A tryptophan on one helix anchors the site that this nanobody faces on the crAss001_48 related protein from Enterobacteriaceae. The site also takes in an acidic stretch of helix and a short strand. All structures here are modeled, so every effect on binding is a prediction rather than a measurement.

Target: MPPHQVRVIEELWQLRDRLENLNTFINGNGVIFASLEEGEKMLLRLQATHMADYADVLESRIAAFSLSTVSAGIKQ

Starting nanobody: QLQLQESGPGLVKPSETLSLTCTVSGGSISSLIGNWGWIRQPPGKGLEWIGDIYNGVKPSYNPSLENRVTISVDTSKNQFSLKLSSVTAADTAVYYCARGIRLRGNIIQILVRGQGTLVTVSS

This is the structural model for those sequences.
């Protein structure tokens, strides 16, 4: 696999980890987040939105790499 | 270069537990981010994701199999394993271990895969 494709995959993994930590901080009922000013809370939520959008773009780029895929699909 | 190799019995009796081990070389399960998992292909059918363990700690299983599946990691041996209990003839397949990435829509992209091992469930 070309080195630049490896870097995109690694970037997505790192971004997902950072986003998970941010979401845990925002939604985890912790006292530190609760004590923040409302403006700061709003900026943190906006940051999470942008990070999620960035992750969506990286997923689309990775899907275009033409790698073998398998569905881990949920039965319906 | 990362390489994965399956090992385990090729014949399992009905109702018993299928047990496979994947040995990883050229990289470390504890340091390489990924979904370390198992896929299978029954004769004449497509690939089926059995499950994976994300970064060696967070398991995720195919809902159709989750009552019977355990995936575990031994970081000291750089191995991960599959146990599938209560097997039937429907579990006969080529089994592959793999490193993948889970994407939107529950799609797994396979980054590296072993060569596969046939497991036959038969009396």
């Amino acid at each position: 696999m070309p080195p630049h494709q490896v870097r995109v995959i690694e970037e997505l993994w790192q971004l997902r980890d950072r986003l998970e930590n941010l979401n845990t901080f925002i939604n985890g009922n912790g006292v530190i987040f609760a004590s923040l000013e409302e403006g700061e809370k709003m900026l943190l939520r906006l940051q999470a939105t942008h990070m999620a959008d960035y992750a969506d773009v990286l997923e689309s780029r990775i899907a275009a790499f033409s790698l073998s895929t398998v569905s881990a699909g949920i039965k319906q | 270069q990362l390489q994965l190799q399956e090992s385990g019995p090729g014949l399992v009796k009905p109702s018993e537990t299928l047990s496979l081990t994947c040995t990883v070389s050229g990289g470390s399960i504890s340091s390489l981010i990924g979904n370390w998992g198992w896929i299978r292909q029954p004769p004449g059918k497509g690939l089926e994701w059995i499950g994976d363990i994300y970064n060696g700690v967070k398991p995720s299983y195919n809902p159709s199999l989750e009552n019977r599946v355990t995936i575990s990691v031994d970081t000291s041996k750089n191995q991960f394993s599959l146990k599938l209990s209560s097997v039937t003839a429907a579990d006969t397949a080529v089994y592959y271990c793999a490193r993948g990435i889970r994407l939107r829509g529950n799609i797994i992209q396979i980054l590296v895969r072993g060569q596969g091992t046939l497991v036959t469930v038969s009396s």

Numbering is sequential along each chain, with no antibody scheme applied, and all mutations are in the binder. At the start, all three of its CDR loops touch target Trp13, and CDR3 also pairs its backbone with the target from Ser68 to Ala72.

## Variant 1: positions 106 and 108

N106G+I108V is computed to be favorable. Both CDR3 residues keep their backbone hydrogen bonds, to target Ala72 and Val70 respectively, while giving up their packing. New contacts appear elsewhere, including a hydrogen bond from binder Asn35 to target Trp13 and a salt bridge from binder Arg99 to target Glu10. The smaller residues may let the loop settle better. This becomes the best design so far.

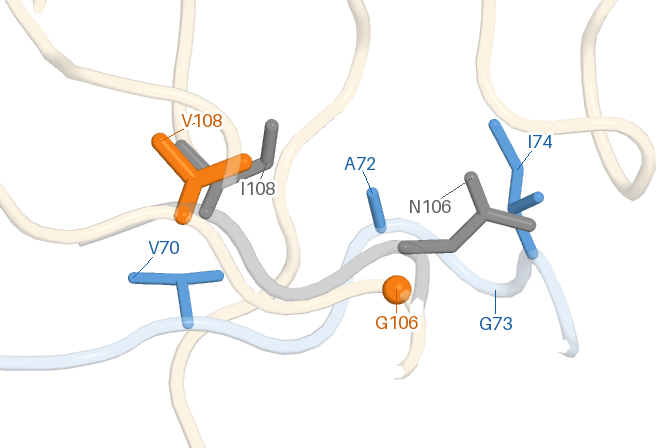
N106G+I108V near target Val70 and Ala72, with old side chains gray, new ones orange and target residues blue. These views use one predicted model apiece and draw its polar contacts as dashes; a bond that most other predictions lack is treated as absent in the text.

## Variant 2: positions 101 and 104

With I101M+R104T, predicted binding is greatly reduced, and no reliable complex emerges. In CDR3, Ile101 had nestled among target Ile9, Leu12, Trp13 and Ile62, while Arg104 formed salt bridges with target Asp56 and Glu59. Threonine lacks the charge, and flexible methionine may fit the hydrophobic patch poorly.

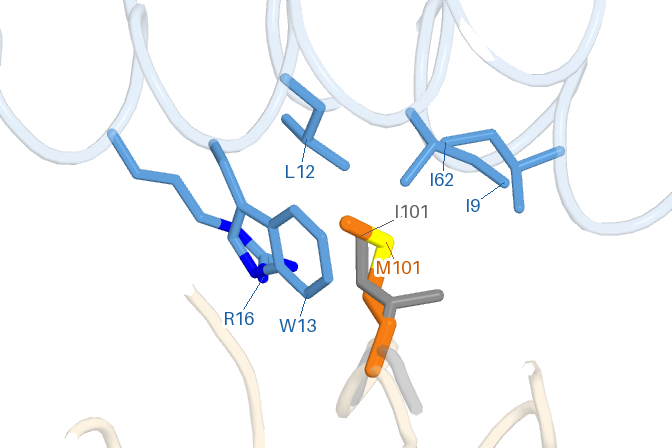
I101M beside target Ile9, Leu12, Trp13 and Ile62.

## Variant 3: positions 54 and 101

Y54K+I101L reduces predicted binding. Lys54 in CDR2 still touches target Trp13 but loses the tyrosine's hydrogen bond to target Asp17. Binder Leu101, branched differently from isoleucine, no longer reaches target Leu12. Either loss could matter.

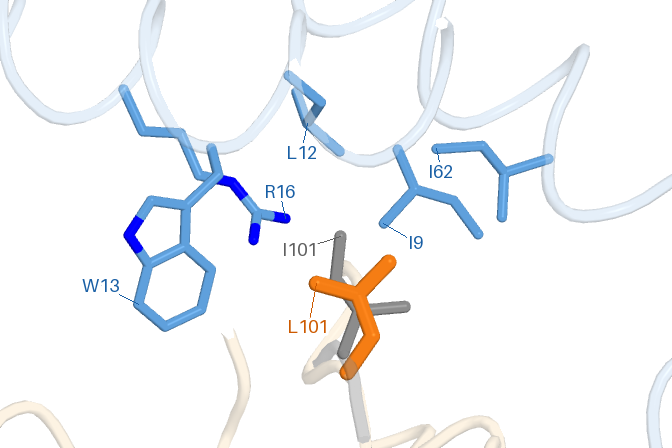
I101L with target Ile9, Leu12, Trp13 and Ile62.

## Variant 4: positions 101 and 103

I101Y+L103Q is computed to be strongly unfavorable, leaving the binder's placement uncertain. Tyrosine may be too bulky for the patch around target Trp13. Glutamine also brings a polar amide where binder Leu103 lay against target Glu59 and Ile62.

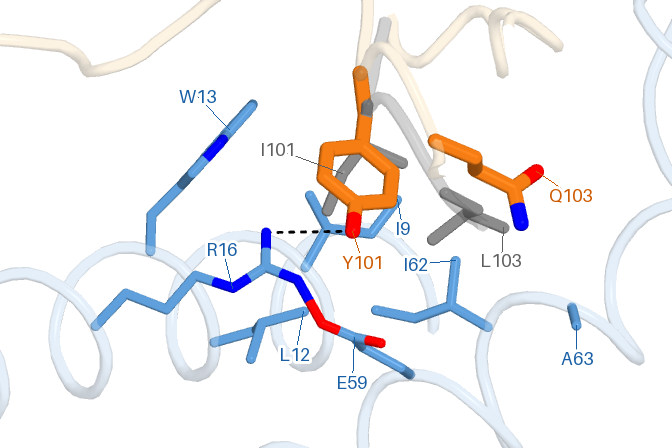
I101Y+L103Q near target Trp13, Glu59 and Ile62.

## Variant 5: positions 35 and 99

Predicted binding falls sharply with N35W+R99F, and there is no dependable structure to inspect. Phenylalanine cannot reproduce binder Arg99's salt bridge to target Glu10. In CDR1, a large ring replaces the small amide that hydrogen-bonded to target Trp13, possibly crowding it.

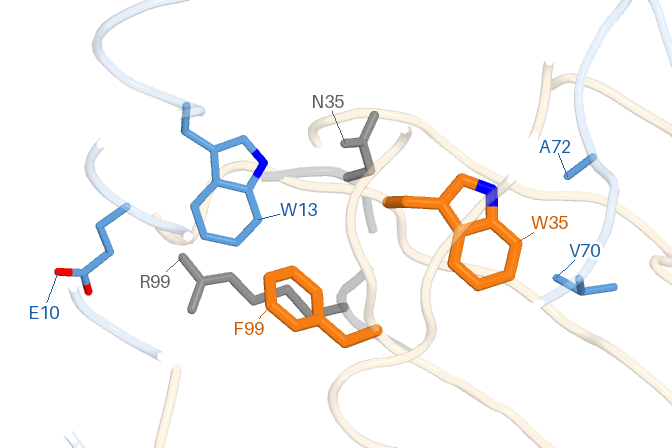
N35W+R99F near target Glu10 and Trp13.

## Variant 6: positions 35 and 111

N35P+L111P greatly reduces predicted binding, and the model finds no convincing arrangement. Binder Asn35 had bonded to target Trp13, and binder Leu111 had covered target Met1, Ile9 and Trp13. Proline restricts the backbone and lacks an amide hydrogen, so the loops themselves may distort.

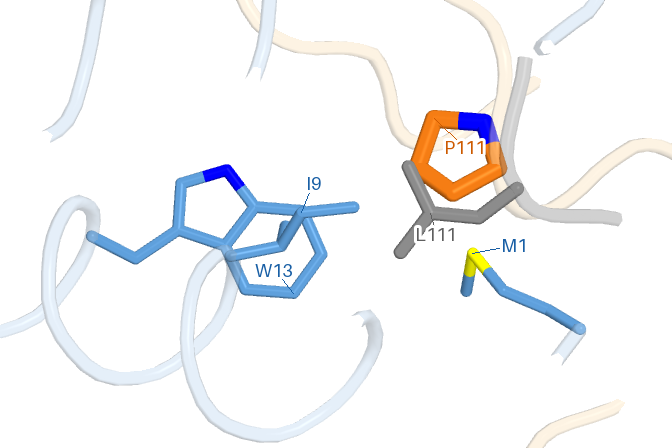
L111P beside target Met1, Ile9 and Trp13.

## Variant 7: positions 54 and 99

The computed effect of Y54G+R99H is strongly unfavorable, with no trustworthy complex. Both original side chains rested on target Trp13 while engaging an acid, target Asp17 for the tyrosine and target Glu10 for the arginine. Glycine has no side chain, and the shorter, mostly neutral histidine is probably a poor substitute for arginine.

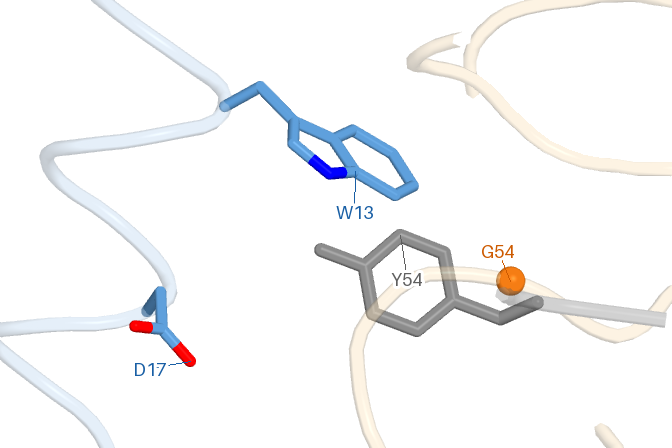
Y54G near target Trp13 and Asp17.

## Variant 8: positions 104 and 108

For R104H+V108K, predicted binding is much reduced and the interface is unresolved. Histidine probably cannot sustain the salt bridges to target Asp56 and Glu59. Lysine puts a charge beside hydrophobic target Val70, where binder Val108 paired with the strand.

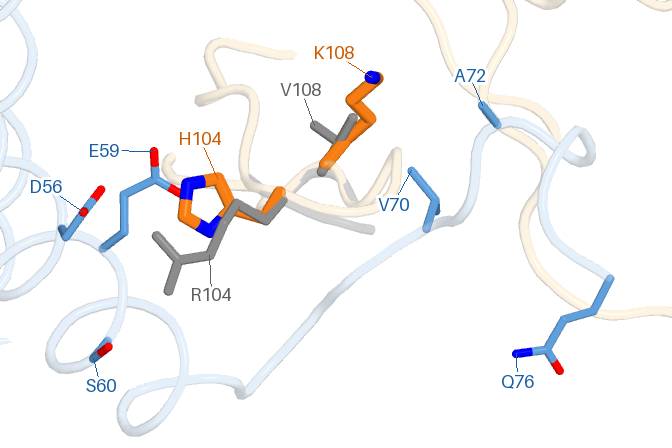
R104H+V108K with target Asp56, Glu59 and Val70.

## Variant 9: positions 33 and 99

I33L+R99S is computed to be unfavorable. Leu33 in CDR1 still touches target Trp13, but binder Ser99 keeps neither the salt bridge to target Glu10 nor the contact with the tryptophan. Binder Asn35 and Tyr54 also lose their hold on that ring, suggesting a general loosening around it.

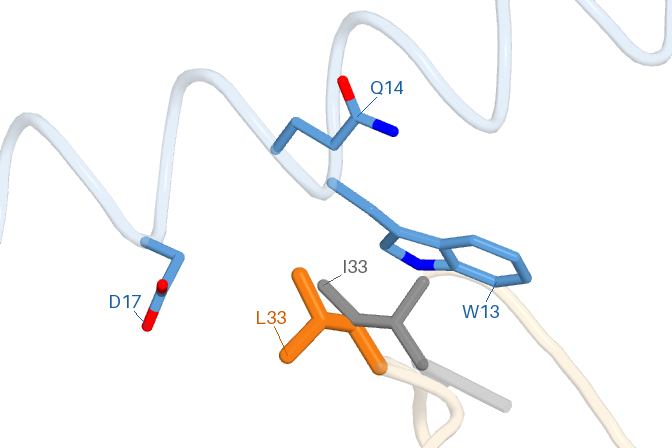
I33L near target Trp13, Gln14 and Asp17.

## Variant 10: positions 102 and 103

Predicted binding is improved by R102K+L103G. Binder Lys102 keeps the backbone hydrogen bond to target Arg16, while Gly103 gives up leucine's packing against target Glu59 and Ile62. The contacts do not explain the gain. Both mutations are carried forward in the best design so far.

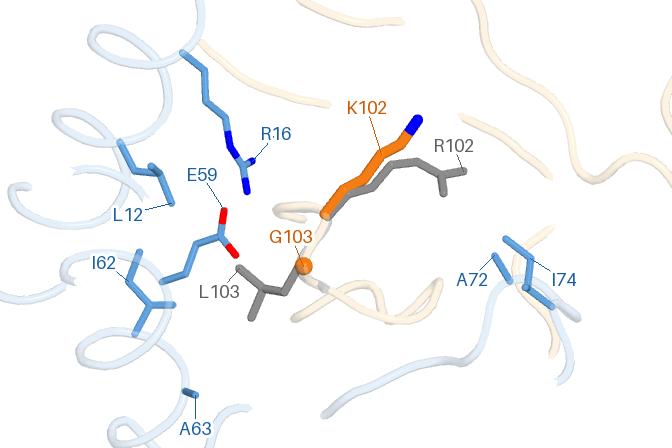
R102K+L103G near target Arg16, Glu59 and Ile62.

## Variant 11: positions 102 and 111

K102D+L111F is computed to be strongly unfavorable. Binder Asp102 gains a salt bridge to target Lys75, and Phe111 adds contact with target Val6. However, binder Asn35 loses its bond to target Trp13, and framework Leu47 leaves target Val70. The new contacts may come at the cost of the overall fit.

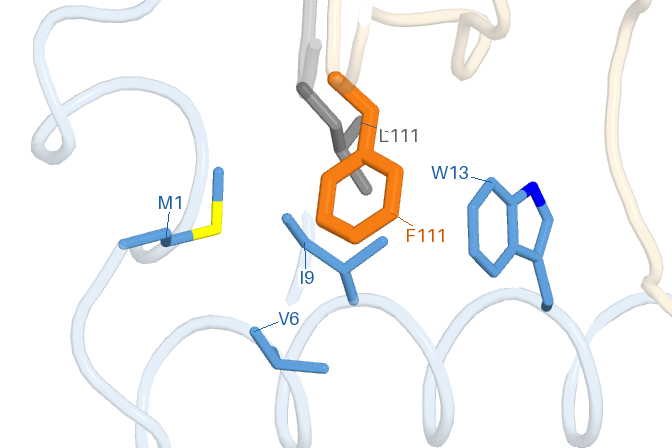
L111F among target Met1, Val6, Ile9 and Trp13.

## Variant 12: positions 33 and 108

I33R+V108A brings a large reduction in predicted binding. Binder Arg33 forms salt bridges with target Glu10 and Asp17, but binder Arg99 loses its own bridge to that glutamate, so the arginines may compete. Binder Ala108 keeps the backbone bond to target Val70, although alanine generally favors strands less than valine does.

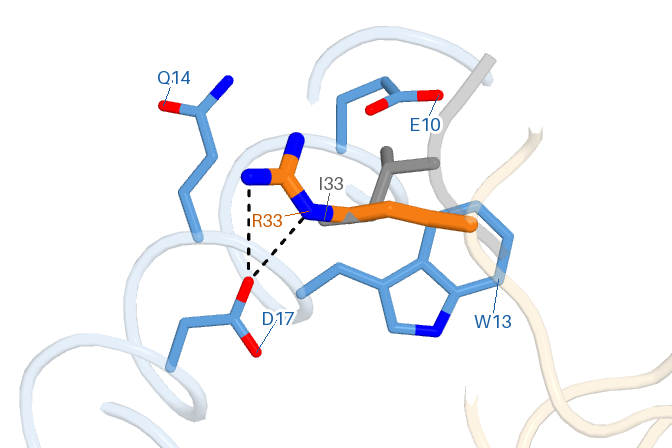
I33R with target Glu10, Trp13, Gln14 and Asp17.

## Variant 13: positions 58 and 107

With K58I+I107N, predicted binding drops steeply, and the binder cannot be placed reliably. Lys58 in CDR2 had only grazed target Glu20, whereas Ile107 in CDR3 lay across target Thr69 and Ser71. Losing a strand-favoring isoleucine is a plausible cause, though the mutations are not tested separately.

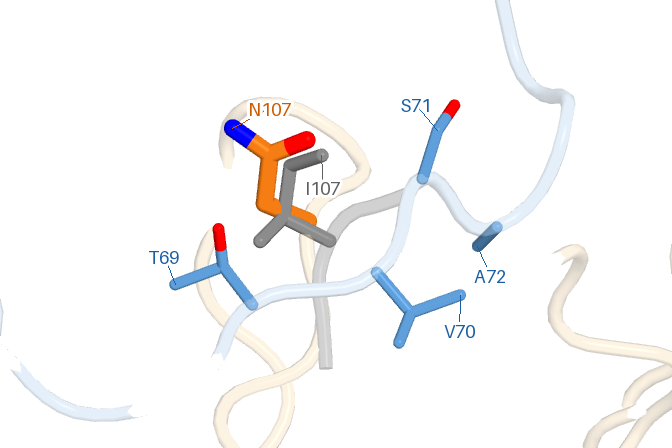
I107N beside target Thr69, Val70 and Ser71.

## Variant 14: positions 54 and 101

Y54F+I101L is computed to be strongly unfavorable, yielding no credible complex despite its conservative chemistry. Phenylalanine lacks the hydroxyl for bonding to target Asp17, and binder Leu101 missed target Leu12 in variant 3. Small details of shape and polarity appear to matter here.

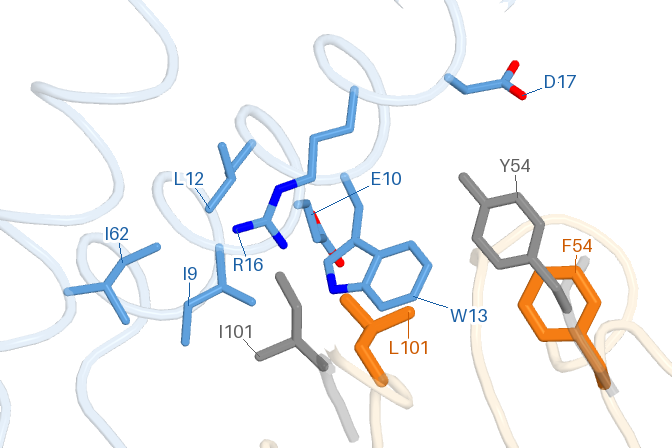
Y54F+I101L near target Leu12, Trp13 and Asp17.

## Variant 15: positions 101 and 109

Predicted binding is greatly reduced with I101V+Q109K. The shorter binder Val101 loses target Leu12 and Ile62. Lys109 in CDR3 packs more broadly than glutamine but drops the hydrogen bond to the backbone of target Ile62. Binder Asn35 and Arg99 also lose their polar contacts, perhaps because an underfilled patch shifts the loops.

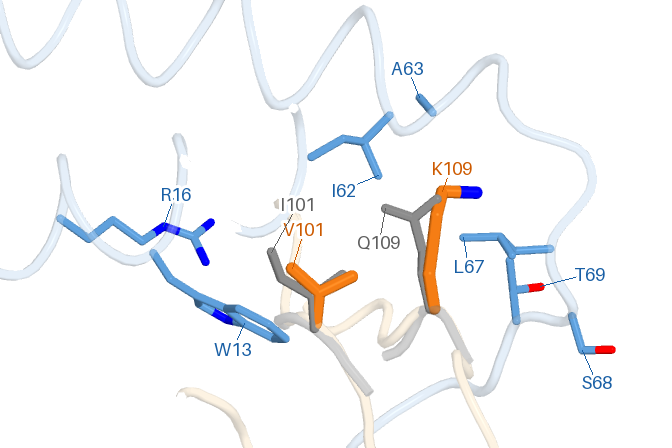
I101V+Q109K with target Trp13, Ile62 and Leu67.

## Variant 16: positions 103 and 109

G103L+Q109K improves predicted binding and becomes the best design so far. The restored binder Leu103 rests against target Glu59, Ile62 and Ala63, and binder Arg104 regains its backbone hydrogen bond to that glutamate. Binder Lys109 exchanges glutamine's bond to target Ile62 for bonds to target Thr69 and the backbone of target Ala63 and Phe65. The same lysine appears in variant 15, so its value may depend on its neighbors.

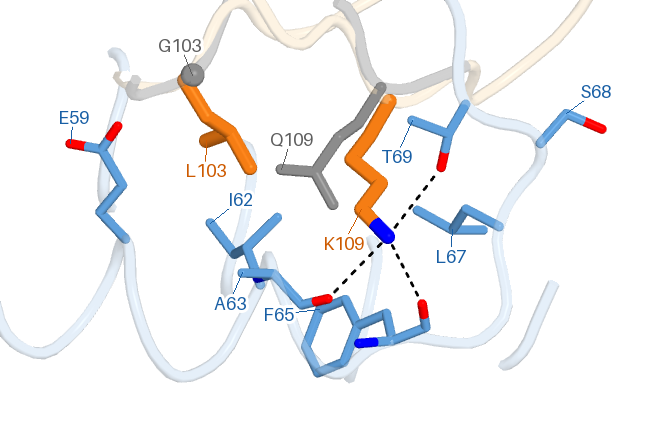
G103L+Q109K near target Glu59, Ala63, Phe65 and Thr69.

## What this target wants

The best design overall is variant 16, which carries R102K+N106G+I108V+Q109K relative to the start and has greatly improved predicted binding.

Final nanobody: QLQLQESGPGLVKPSETLSLTCTVSGGSISSLIGNWGWIRQPPGKGLEWIGDIYNGVKPSYNPSLENRVTISVDTSKNQFSLKLSSVTAADTAVYYCARGIKLRGGIVKILVRGQGTLVTVSS

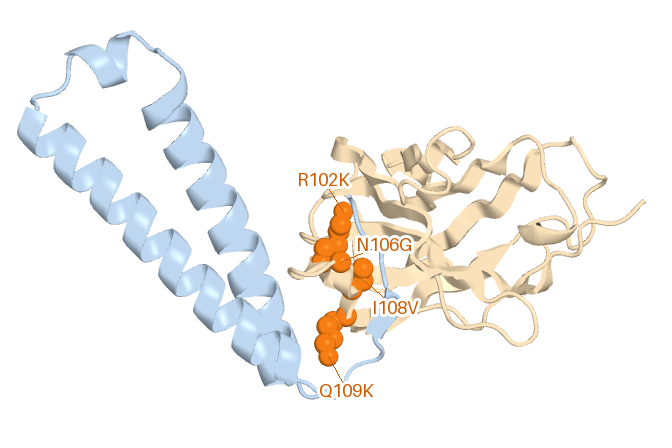
The whole final complex, with the target pale blue, the binder pale orange and side chains that differ from the start as orange spheres.

The predictions favor a close-fitting collar around target Trp13. The binder supplies aliphatic packing from Ile33, Ile101 and Leu111, and a hydrogen bond from the small Asn35. Its Tyr54 and Arg99 touch the ring while engaging target Asp17 and Glu10 respectively. Every variant replacing binder Ile101 fares worse, though always alongside another mutation.

At the acidic helix, the models favor a long, positive side chain, binder Arg104, facing target Asp56 and Glu59. Binder position 103 can be leucine or glycine, depending on context. Along the target strand, they favor backbone pairing through binder Gly106, Val108 and Ile110, with Ile107 retained and Lys109 donating hydrogen bonds nearby.

The predictions argue against prolines or extra bulk around the tryptophan, a competing arginine at binder position 33, and removing the partners of the target's acidic residues. Because the mutations come in pairs, each of these preferences remains an inference.